Client: My target is 2-amino-4-hydroxy-6-hydroxymethyldihydropteridine pyrophosphokinase from Candidatus Pelagibacterales. How does my 77-residue minibinder sit on it?

Target sequence: MIHLNIGSNLSSKHGTKFENISIAINLLVEGKLRIKKISSFYETPSYPNKDLPKFVNLGLMVEYNFSYSRLLKKISIIERKIGRIKSKKNDPRVCDIDIIDFNGLIKKNSTLELPHPRCYNRNFVLYPIREIDPNWIHPILKKNVDFLIRELNQKARIEITRLHKSVII

Starting design: MLEKVAKEAKKRKGIDPKSRYPVVPYDDGGATRRTFMFRPPNKKSEDYKYLYFVFVKEKNGKITILKAFKFPRDPDN

Predicted complex (target, then binder):
């Protein structure tokens, strides 16, 4: 029961934002993640400027036999390899990989916070989790994913669109 | 190697859960796009140090290769 979230709103030299996410998934599997479920892609507007490219995100439910620190290092390497394009203020993101929940572990230090500190308030995190793990309970808040979605403001619930369902690898 | 991987990707349809080469399909307005990754198995081959990606588009049973490229393999897998 590890939840990851992968997002992109910018093309890379390799491909579109959807293809960047596909590369990231394959590189994670090469790095010994075992995928249990993959959500659909979800689309949200960019903020503060909605004229910027929309974000797409998906959620992964995975197993991993190594530490969260080792996974974090692997993620960093993958993000660098995909996202060599830089580096304007408020830059669109080529590919972001976030650890949302690592086996219910609660941890905070200078480089890491588990569960992800803002996931409870992010539609592009919660909607994928509801799709692939509808019984998920936030490790700190002790609230299920449906409750957390109901607590979002109405705008956050309206502005997210489920695009297409990814299939299991 | 790129030509071999592209030819193999062109033969594949749908998702095969028993495949050695993970496929991550998504729908793109009446066409299905797939990312196909080939992982060379032979440790003694020069190709072993790379992963090979192929992006394909499938529509009406026809498969088109959009792009194929090699990507450095992480030795610490």
């Amino acid at each position: 029961m590890i939840h990851l979230n992968i997002g992109s709103n910018l093309s890379s030299k390799h491909g579109t934002k959807f293809e960047n996410i596909s590369i990231a998934i394959n590189l994670l599997v090469e790095g010994k993640l075992r995928i249990k479920k993959i959500s659909s892609f979800y689309e949200t507007p960019s903020y503060p400027n909605k004229d910027l490219p929309k974000f797409v995100n998906l959620g992964l439910m995975v197993e991993y036999n190594f530490s969260y620190s080792r996974l974090l290092k692997k993620i960093s390497i993958i993000e660098r390899k995909i996202g060599r394009i830089k580096s304007k203020k408020n830059d669109p993101r080529v590919c972001d990989i976030d650890i949302i929940d690592f086996n219910g572990l609660i941890k905070k230090n200078s480089t890491l916070e588990l569960p992800h500190p803002r996931c409870y308030n992010r539609n592009f995190v919660l909607y994928p989790i509801r799709e692939i793990d509808p019984n998920w309970i936030h490790p700190i808040l002790k609230k299920n994913v449906d409750f957390l979605i109901r607590e979002l403001n109405q705008k956050a619930r309206i502005e997210i669109t489920r695009l297409h369902k990814s299939v299991i690898i | 190697m790129l030509e071999k991987v592209a030819k193999e990707a062109k033969k594949r349809k749908g998702i095969d859960p028993k495949s050695r080469y993970p496929v991550v399909p998504y729908d793109d307005g009446g066409a299905t796009r797939r990312t196909f990754m080939f992982r060379p198995p032979n440790k003694k081959s020069e190709d072993y140090k790379y992963l090979y990606f192929v992006f394909v588009k499938e529509k009406n049973g026809k498969i088109t290769i959009l792009k194929a490229f090699k990507f450095p393999r992480d030795p610490d897998n």

Consultant: All the structures and binding outcomes here are computed predictions, not measurements. The binder lays four strands against the target, mainly over the helix running through Phe18 to Glu30. Binder Phe53 rests on target Ile23, Asn26 and Leu27, while binder Arg33 and Arg39 form salt bridges with target Glu19 and Glu30. The first strand also reaches the target's C-terminal tail.

Client: Binder Pro22, in that first strand, only grazes target Asn26 and Val29. Would Pro22Thr make the binder better?

Consultant: Probably, yes, by the prediction. The threonine settles against target Asn26. Its branched side chain suits a strand, and its hydroxyl may suit this polar neighbor. This mutant becomes the current lead.

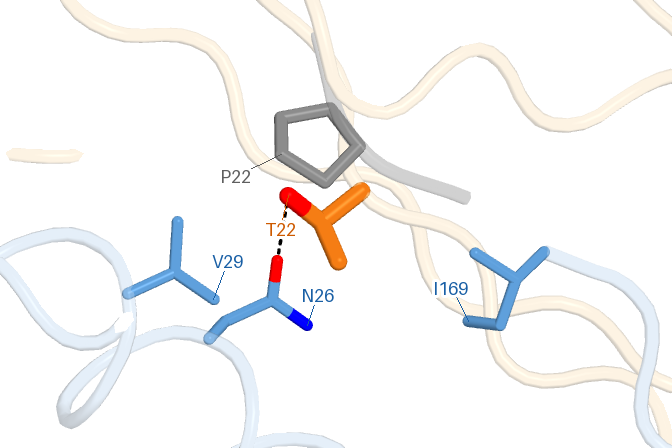
Pro22Thr near target Asn26, Val29 and Ile169, with the old side chain gray, the new one orange and target residues blue. Throughout, dashed lines are the polar contacts of just the one model drawn; some don't hold up in repeat predictions, and the text doesn't count them.

Client: Binder Pro25 lies against target Val167 and Ile168. What do you predict Pro25Ile does to target engagement?

Consultant: Probably stronger engagement. The isoleucine contacts target Ile169 and makes a backbone-to-backbone hydrogen bond with Val167, though the binder's contacts with target Lys165 go. Proline lacks a backbone NH, so replacing it may help the strand pair with the tail. The current lead now carries both replacements.

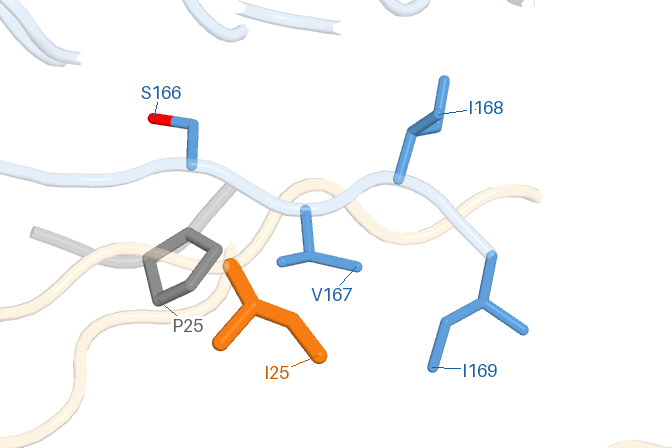
Pro25Ile beside target Ser166, Val167, Ile168 and Ile169.

Client: Binder Met37, in the second strand, leans on target Asn26. In the model, does Met37Leu tighten or loosen the complex?

Consultant: It loosens the modelled complex, so methionine stays. Leucine still meets Asn26, and the contacts don't explain the loss. Perhaps an unbranched, flexible chain fits better.

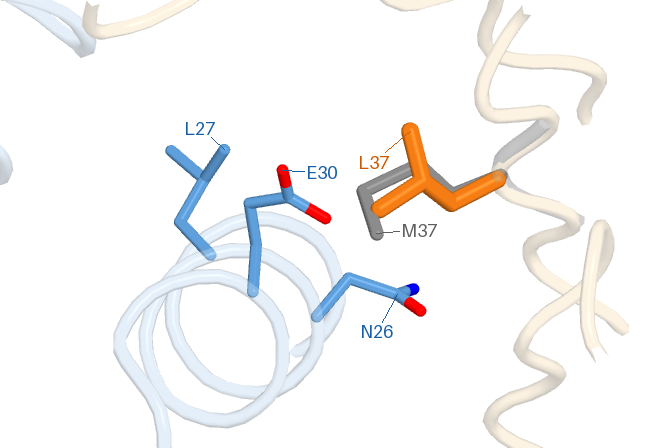
Met37Leu with target Asn26, Leu27 and Glu30.

Client: Binder Thr22 touches target Asn26 and Val29, and binder Tyr26 rests on target Phe18 and Phe41. If the current lead acquires Thr22Val and Tyr26Ser, which way would binding move?

Consultant: Downward, most likely, in the prediction. Valine only brushes target Asn26 and the tail, serine hardly reaches target Lys165, and binder Val24 loses its packing. I suspect the missing aromatic ring, but the two effects can't be separated. Neither replacement is kept.

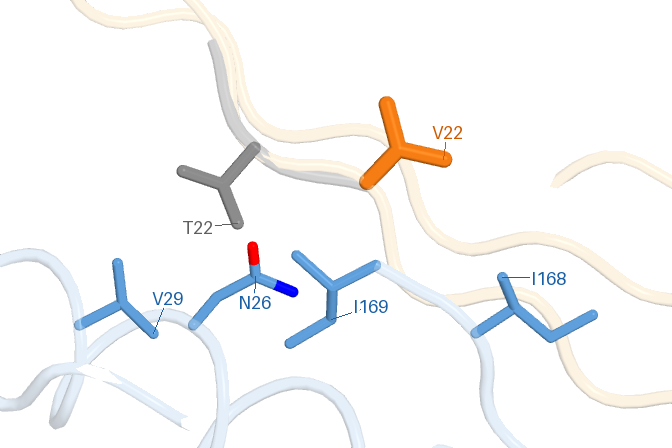
Thr22Val among target Asn26, Val29, Ile168 and Ile169.

Client: Binder Phe71, in the fourth strand, contacts target His14, Leu27 and Lys81, while binder Asp76, in a loop, skims target Arg70 and Lys74. Would Phe71Leu with Asp76Asn improve things?

Consultant: Probably not; predicted binding looks about the same. Both new residues touch the target only lightly. Binder Phe69 picks up target Ile23, which may make up for the smaller leucine. The current lead stands.

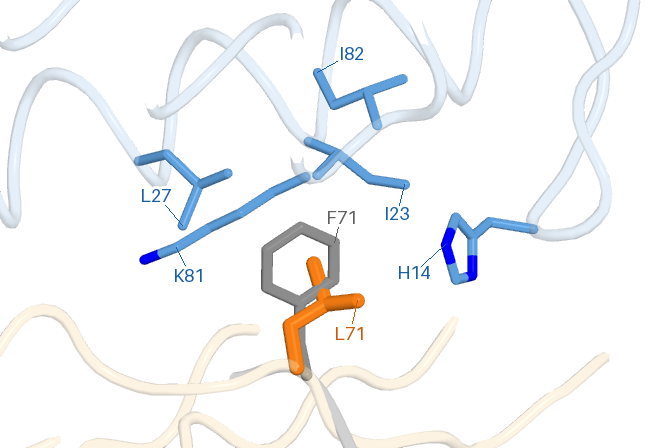
Phe71Leu with target His14, Ile23, Leu27, Lys81 and Ile82.

Client: Binder Thr35 hydrogen-bonds to target Ser22 and, through its backbone, to Asn26. Binder Phe55, in the third strand, covers target His14, Glu19 and Ile23. What is your forecast for Thr35Asp plus Phe55Leu?

Consultant: Probably stronger engagement. Aspartate preserves the threonine's contacts, and leucine touches just Glu19. Elsewhere, binder Thr22 now hydrogen-bonds to target Asn26, binder Arg33 lies against target Glu19, and binder Lys67 against target Gly15. Less bulk may let the sheet settle differently, though neither replacement can take the credit alone. Both join the current lead.

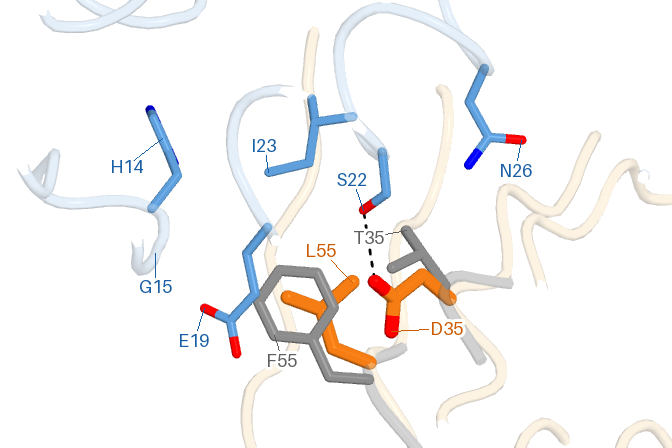
Thr35Asp and Phe55Leu with target His14, Gly15, Glu19, Ser22, Ile23 and Asn26.

Client: Binder Val24 sits against target Ser22 and Ile25. Does Val24Tyr tighten or loosen the modelled complex?

Consultant: It loosens it greatly in the model. The tyrosine lies against target Ile168 and forms a backbone hydrogen bond with it, while binder Tyr26 loses target Phe18 and Phe41. The ring seems too large for valine's place, displacing the strand. Valine stays.

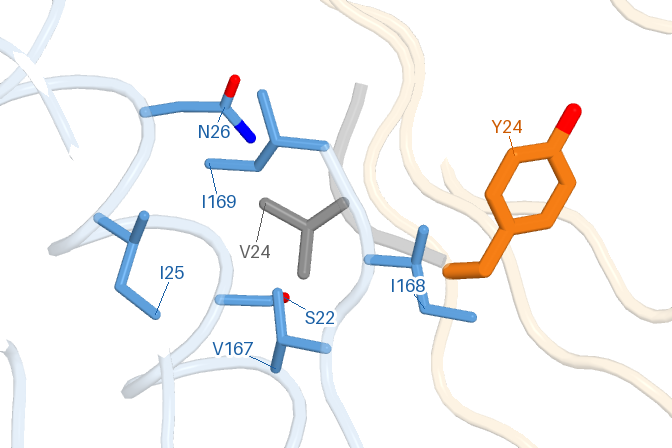
Val24Tyr with target Ser22, Ile25, Asn26 and Val167 through Ile169.

Client: In the current lead, binder Met37 contacts target Asn26 and Glu30. Suppose it takes Met37Arg: where would binding go?

Consultant: Most likely far downward. The prediction finds no reliable placement for this mutant, so I can't describe new contacts. A charge near Glu30 sounds attractive, but given the leucine result too, this spot may need methionine's particular shape. We keep it.

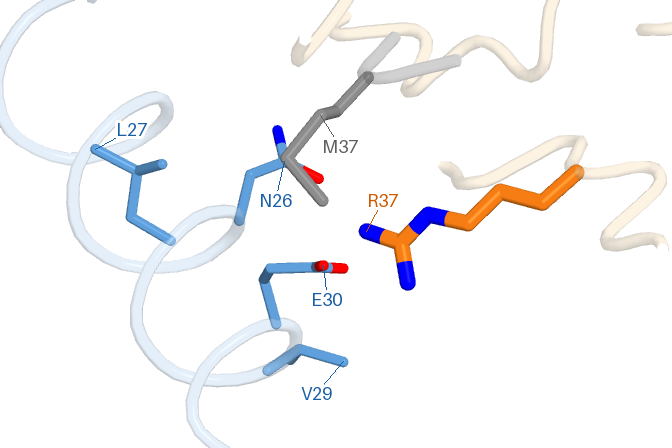
Met37Arg overlaid on the current lead's pose, with target Asn26, Leu27, Val29 and Glu30.

Client: Binder Asp28, in the first strand, has no lasting contact with the target. Would Asp28Arg make a better binder?

Consultant: Probably not; it is predicted to be much worse. Arginine reaches target Phe18, but binder Thr22, Val24 and Tyr26 lose their hold on target Val29, Ile25 and Phe41, respectively. Giving up a negative charge near target Lys165 may unsettle the strand. Aspartate remains.

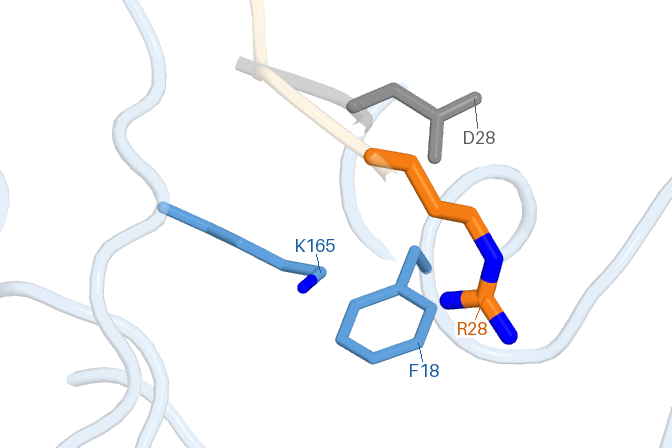
Asp28Arg near target Phe18 and Lys165.

Client: Binder Tyr26 rests on target Phe18 and Phe41, and binder Phe53 on target Ile23, Asn26 and Leu27. Predict the consequence of Tyr26His with Phe53Thr.

Consultant: Probably much weaker engagement. Histidine just grazes target Ser166, and threonine makes no consistent contact. Both hydrophobic patches lose their partner, a plausible cause, though I can't apportion the damage. The current lead is unchanged.

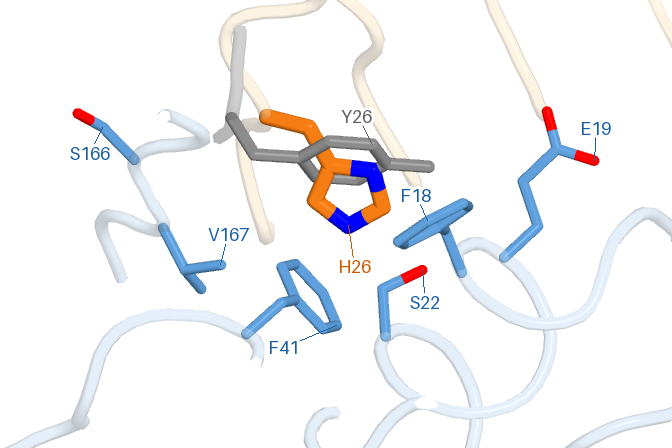
Tyr26His with target Phe18, Glu19, Ser22, Phe41, Ser166 and Val167.

Client: In the third strand, binder Leu51 touches target Glu30, and binder Leu55 touches target Glu19. Do Leu51Met and Leu55Asn together tighten or loosen the complex?

Consultant: They loosen the modelled complex considerably. Methionine still meets Glu30, and asparagine adds a hydrogen bond to Glu19. However, binder Arg33, Met37 and Phe53 each lose some packing on the helix, which may outweigh that bond and new contacts with the tail. Either replacement could be responsible, and neither is kept.

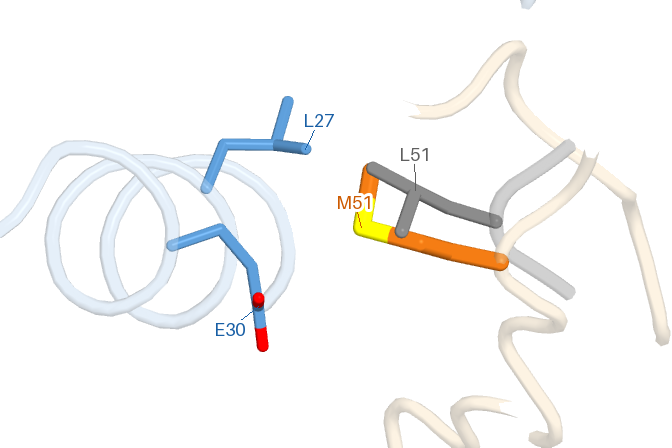
Leu51Met beside target Leu27 and Glu30.

Client: If binder Leu51, against target Glu30, instead undergoes Leu51Asp alone, which direction would binding take?

Consultant: Probably neither; the prediction stays about flat. Aspartate puts a negative charge close to Glu30, and binder Asn77 moves its hydrogen bond from that glutamate's backbone to its side chain. Nearby binder Arg39 might soften the repulsion. With no gain, leucine stays.

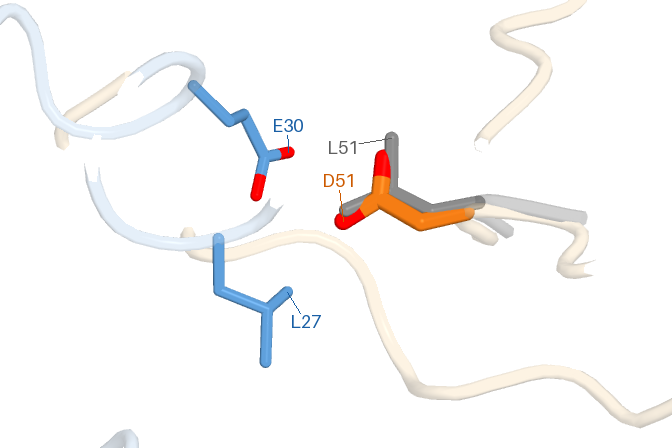
Leu51Asp beside target Leu27 and Glu30.

Client: Binder Phe71 nestles among target His14, Leu27 and Lys81. Would Phe71Lys be an improvement?

Consultant: Probably not; it looks far worse in the prediction, with no dependable binding arrangement. Leucine was tolerated here alongside Asp76Asn, so the likely trouble is a positive charge in a partly hydrophobic site beside target Lys81. Phenylalanine stays.

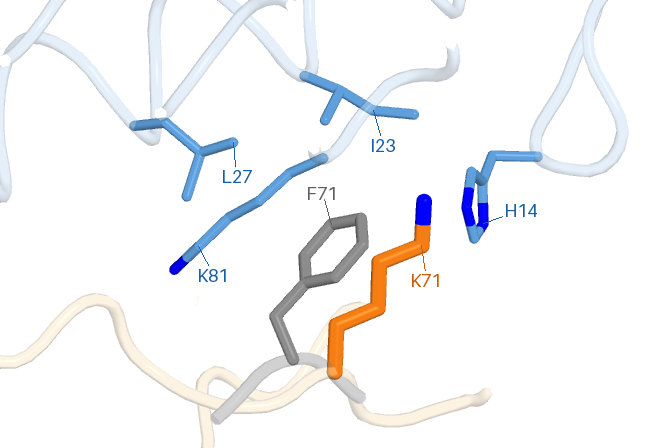
Phe71Lys overlaid on the current lead's pose, with target His14, Ile23, Leu27 and Lys81.

Client: Back to binder Leu51 and its contact with target Glu30. What do you predict for Leu51Asn?

Consultant: Probably no real change in engagement. Asparagine hydrogen-bonds to Glu30, as does the backbone of binder Asp74. These bonds may merely offset the lost packing and the cost of shedding water. The current lead stands.

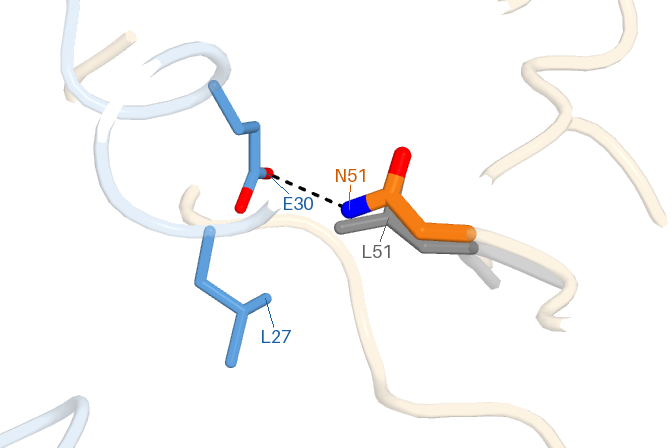
Leu51Asn beside target Leu27 and Glu30.

Client: Binder Tyr26 has its ring on target Phe18 and Phe41. In the model, does Tyr26Asp alone tighten or loosen the complex?

Consultant: It loosens the modelled complex severely. Aspartate forms a salt bridge with target Lys165, but the aromatic packing disappears, and binder Thr22 and Val24 lose helix contacts. Together with the serine and histidine mutants, this suggests that tyrosine's large ring anchors the strand. We retain it.

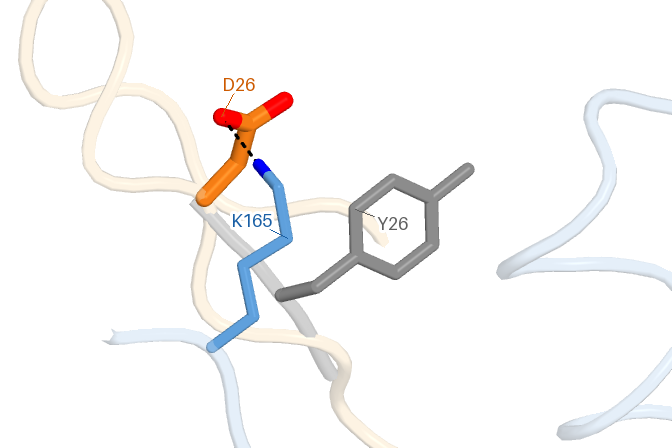
Tyr26Asp with target Lys165, the old binder overlaid on the new pose.

Client: Binder Asp28 holds no steady contact, and binder Leu51 meets target Glu30. Were the current lead to acquire Asp28Thr and Leu51Met, how would binding move?

Consultant: Steeply downward, most likely, and the model gives no trustworthy pose. Both mutants lacking Asp28 fare badly, but so do both carrying Met51, so the blame is unresolved. Neither replacement goes forward.

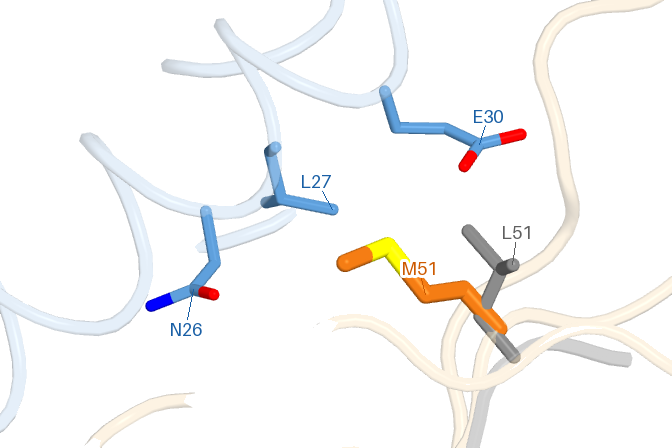
Leu51Met with target Asn26, Leu27 and Glu30.

Client: Binder Phe53 lies over target Ile23, Asn26 and Leu27. Would Phe53Tyr make the binder better?

Consultant: Probably not; predicted binding is much worse. Tyrosine hydrogen-bonds to target Ser22 and the backbone of Ile23, and still contacts Ile23 and Asn26, but loses Leu27. Accommodating the hydroxyl may pull the ring off its hydrophobic seat. Phenylalanine is kept.

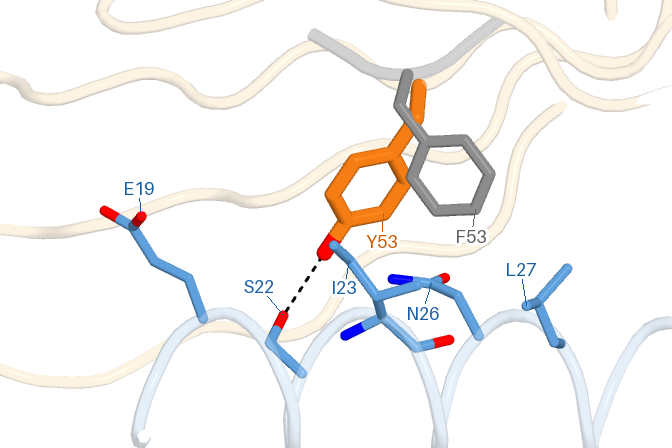
Phe53Tyr with target Glu19, Ser22, Ile23, Asn26 and Leu27.

Client: Which design comes out best overall?

Consultant: The one carrying Pro22Thr, Pro25Ile, Thr35Asp and Phe55Leu. It is predicted to bind far better than the starting design, with a confidently modelled interface.

Final design: MLEKVAKEAKKRKGIDPKSRYTVVIYDDGGATRRDFMFRPPNKKSEDYKYLYFVLVKEKNGKITILKAFKFPRDPDN

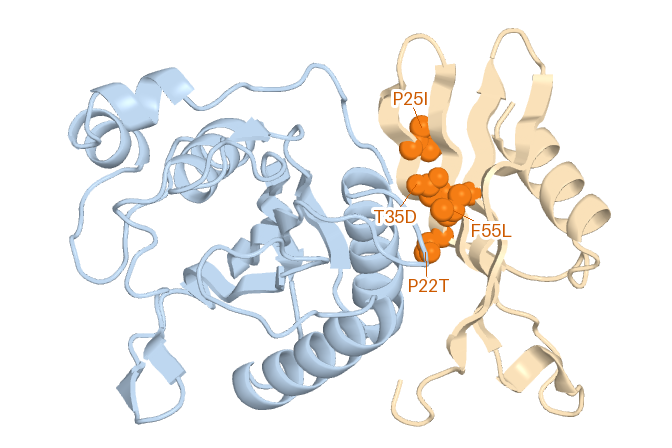
The whole final complex, with the target pale blue, the binder pale orange and side chains that differ from the start as orange spheres.

Client: So what does this target want from a binder?

Consultant: The predictions favor a sheet with closely fitted hydrophobic side chains along the helix. Binder Tyr26 covers target Phe18 and Phe41, binder Phe53 covers target Ile23 and Leu27, and binder Phe71 sits by target His14, Leu27 and Lys81. Compact Val24 and flexible Met37 complete the binder's fit.

They also favor binder Thr22 and Asp35 hydrogen-bonding to target Asn26 and Ser22, with Asp35 supported only in combination with Leu55. Binder Arg33, Lys67 and Arg39 balance target Glu19 and Glu30, though none was varied. At binder position 25, isoleucine is preferred to proline, although its tail contacts don't persist in the final model. Binder position 51 accepts leucine, aspartate or asparagine.

On the binder, the predictions argue against prolines at 22 and 25, a bulky ring at 24, small polar residues at 26, a hydroxyl on the ring at 53, and positive charges at 28, 37 or 71. Here a new hydrogen bond or salt bridge is not expected to repay the loss of well-seated aromatic packing.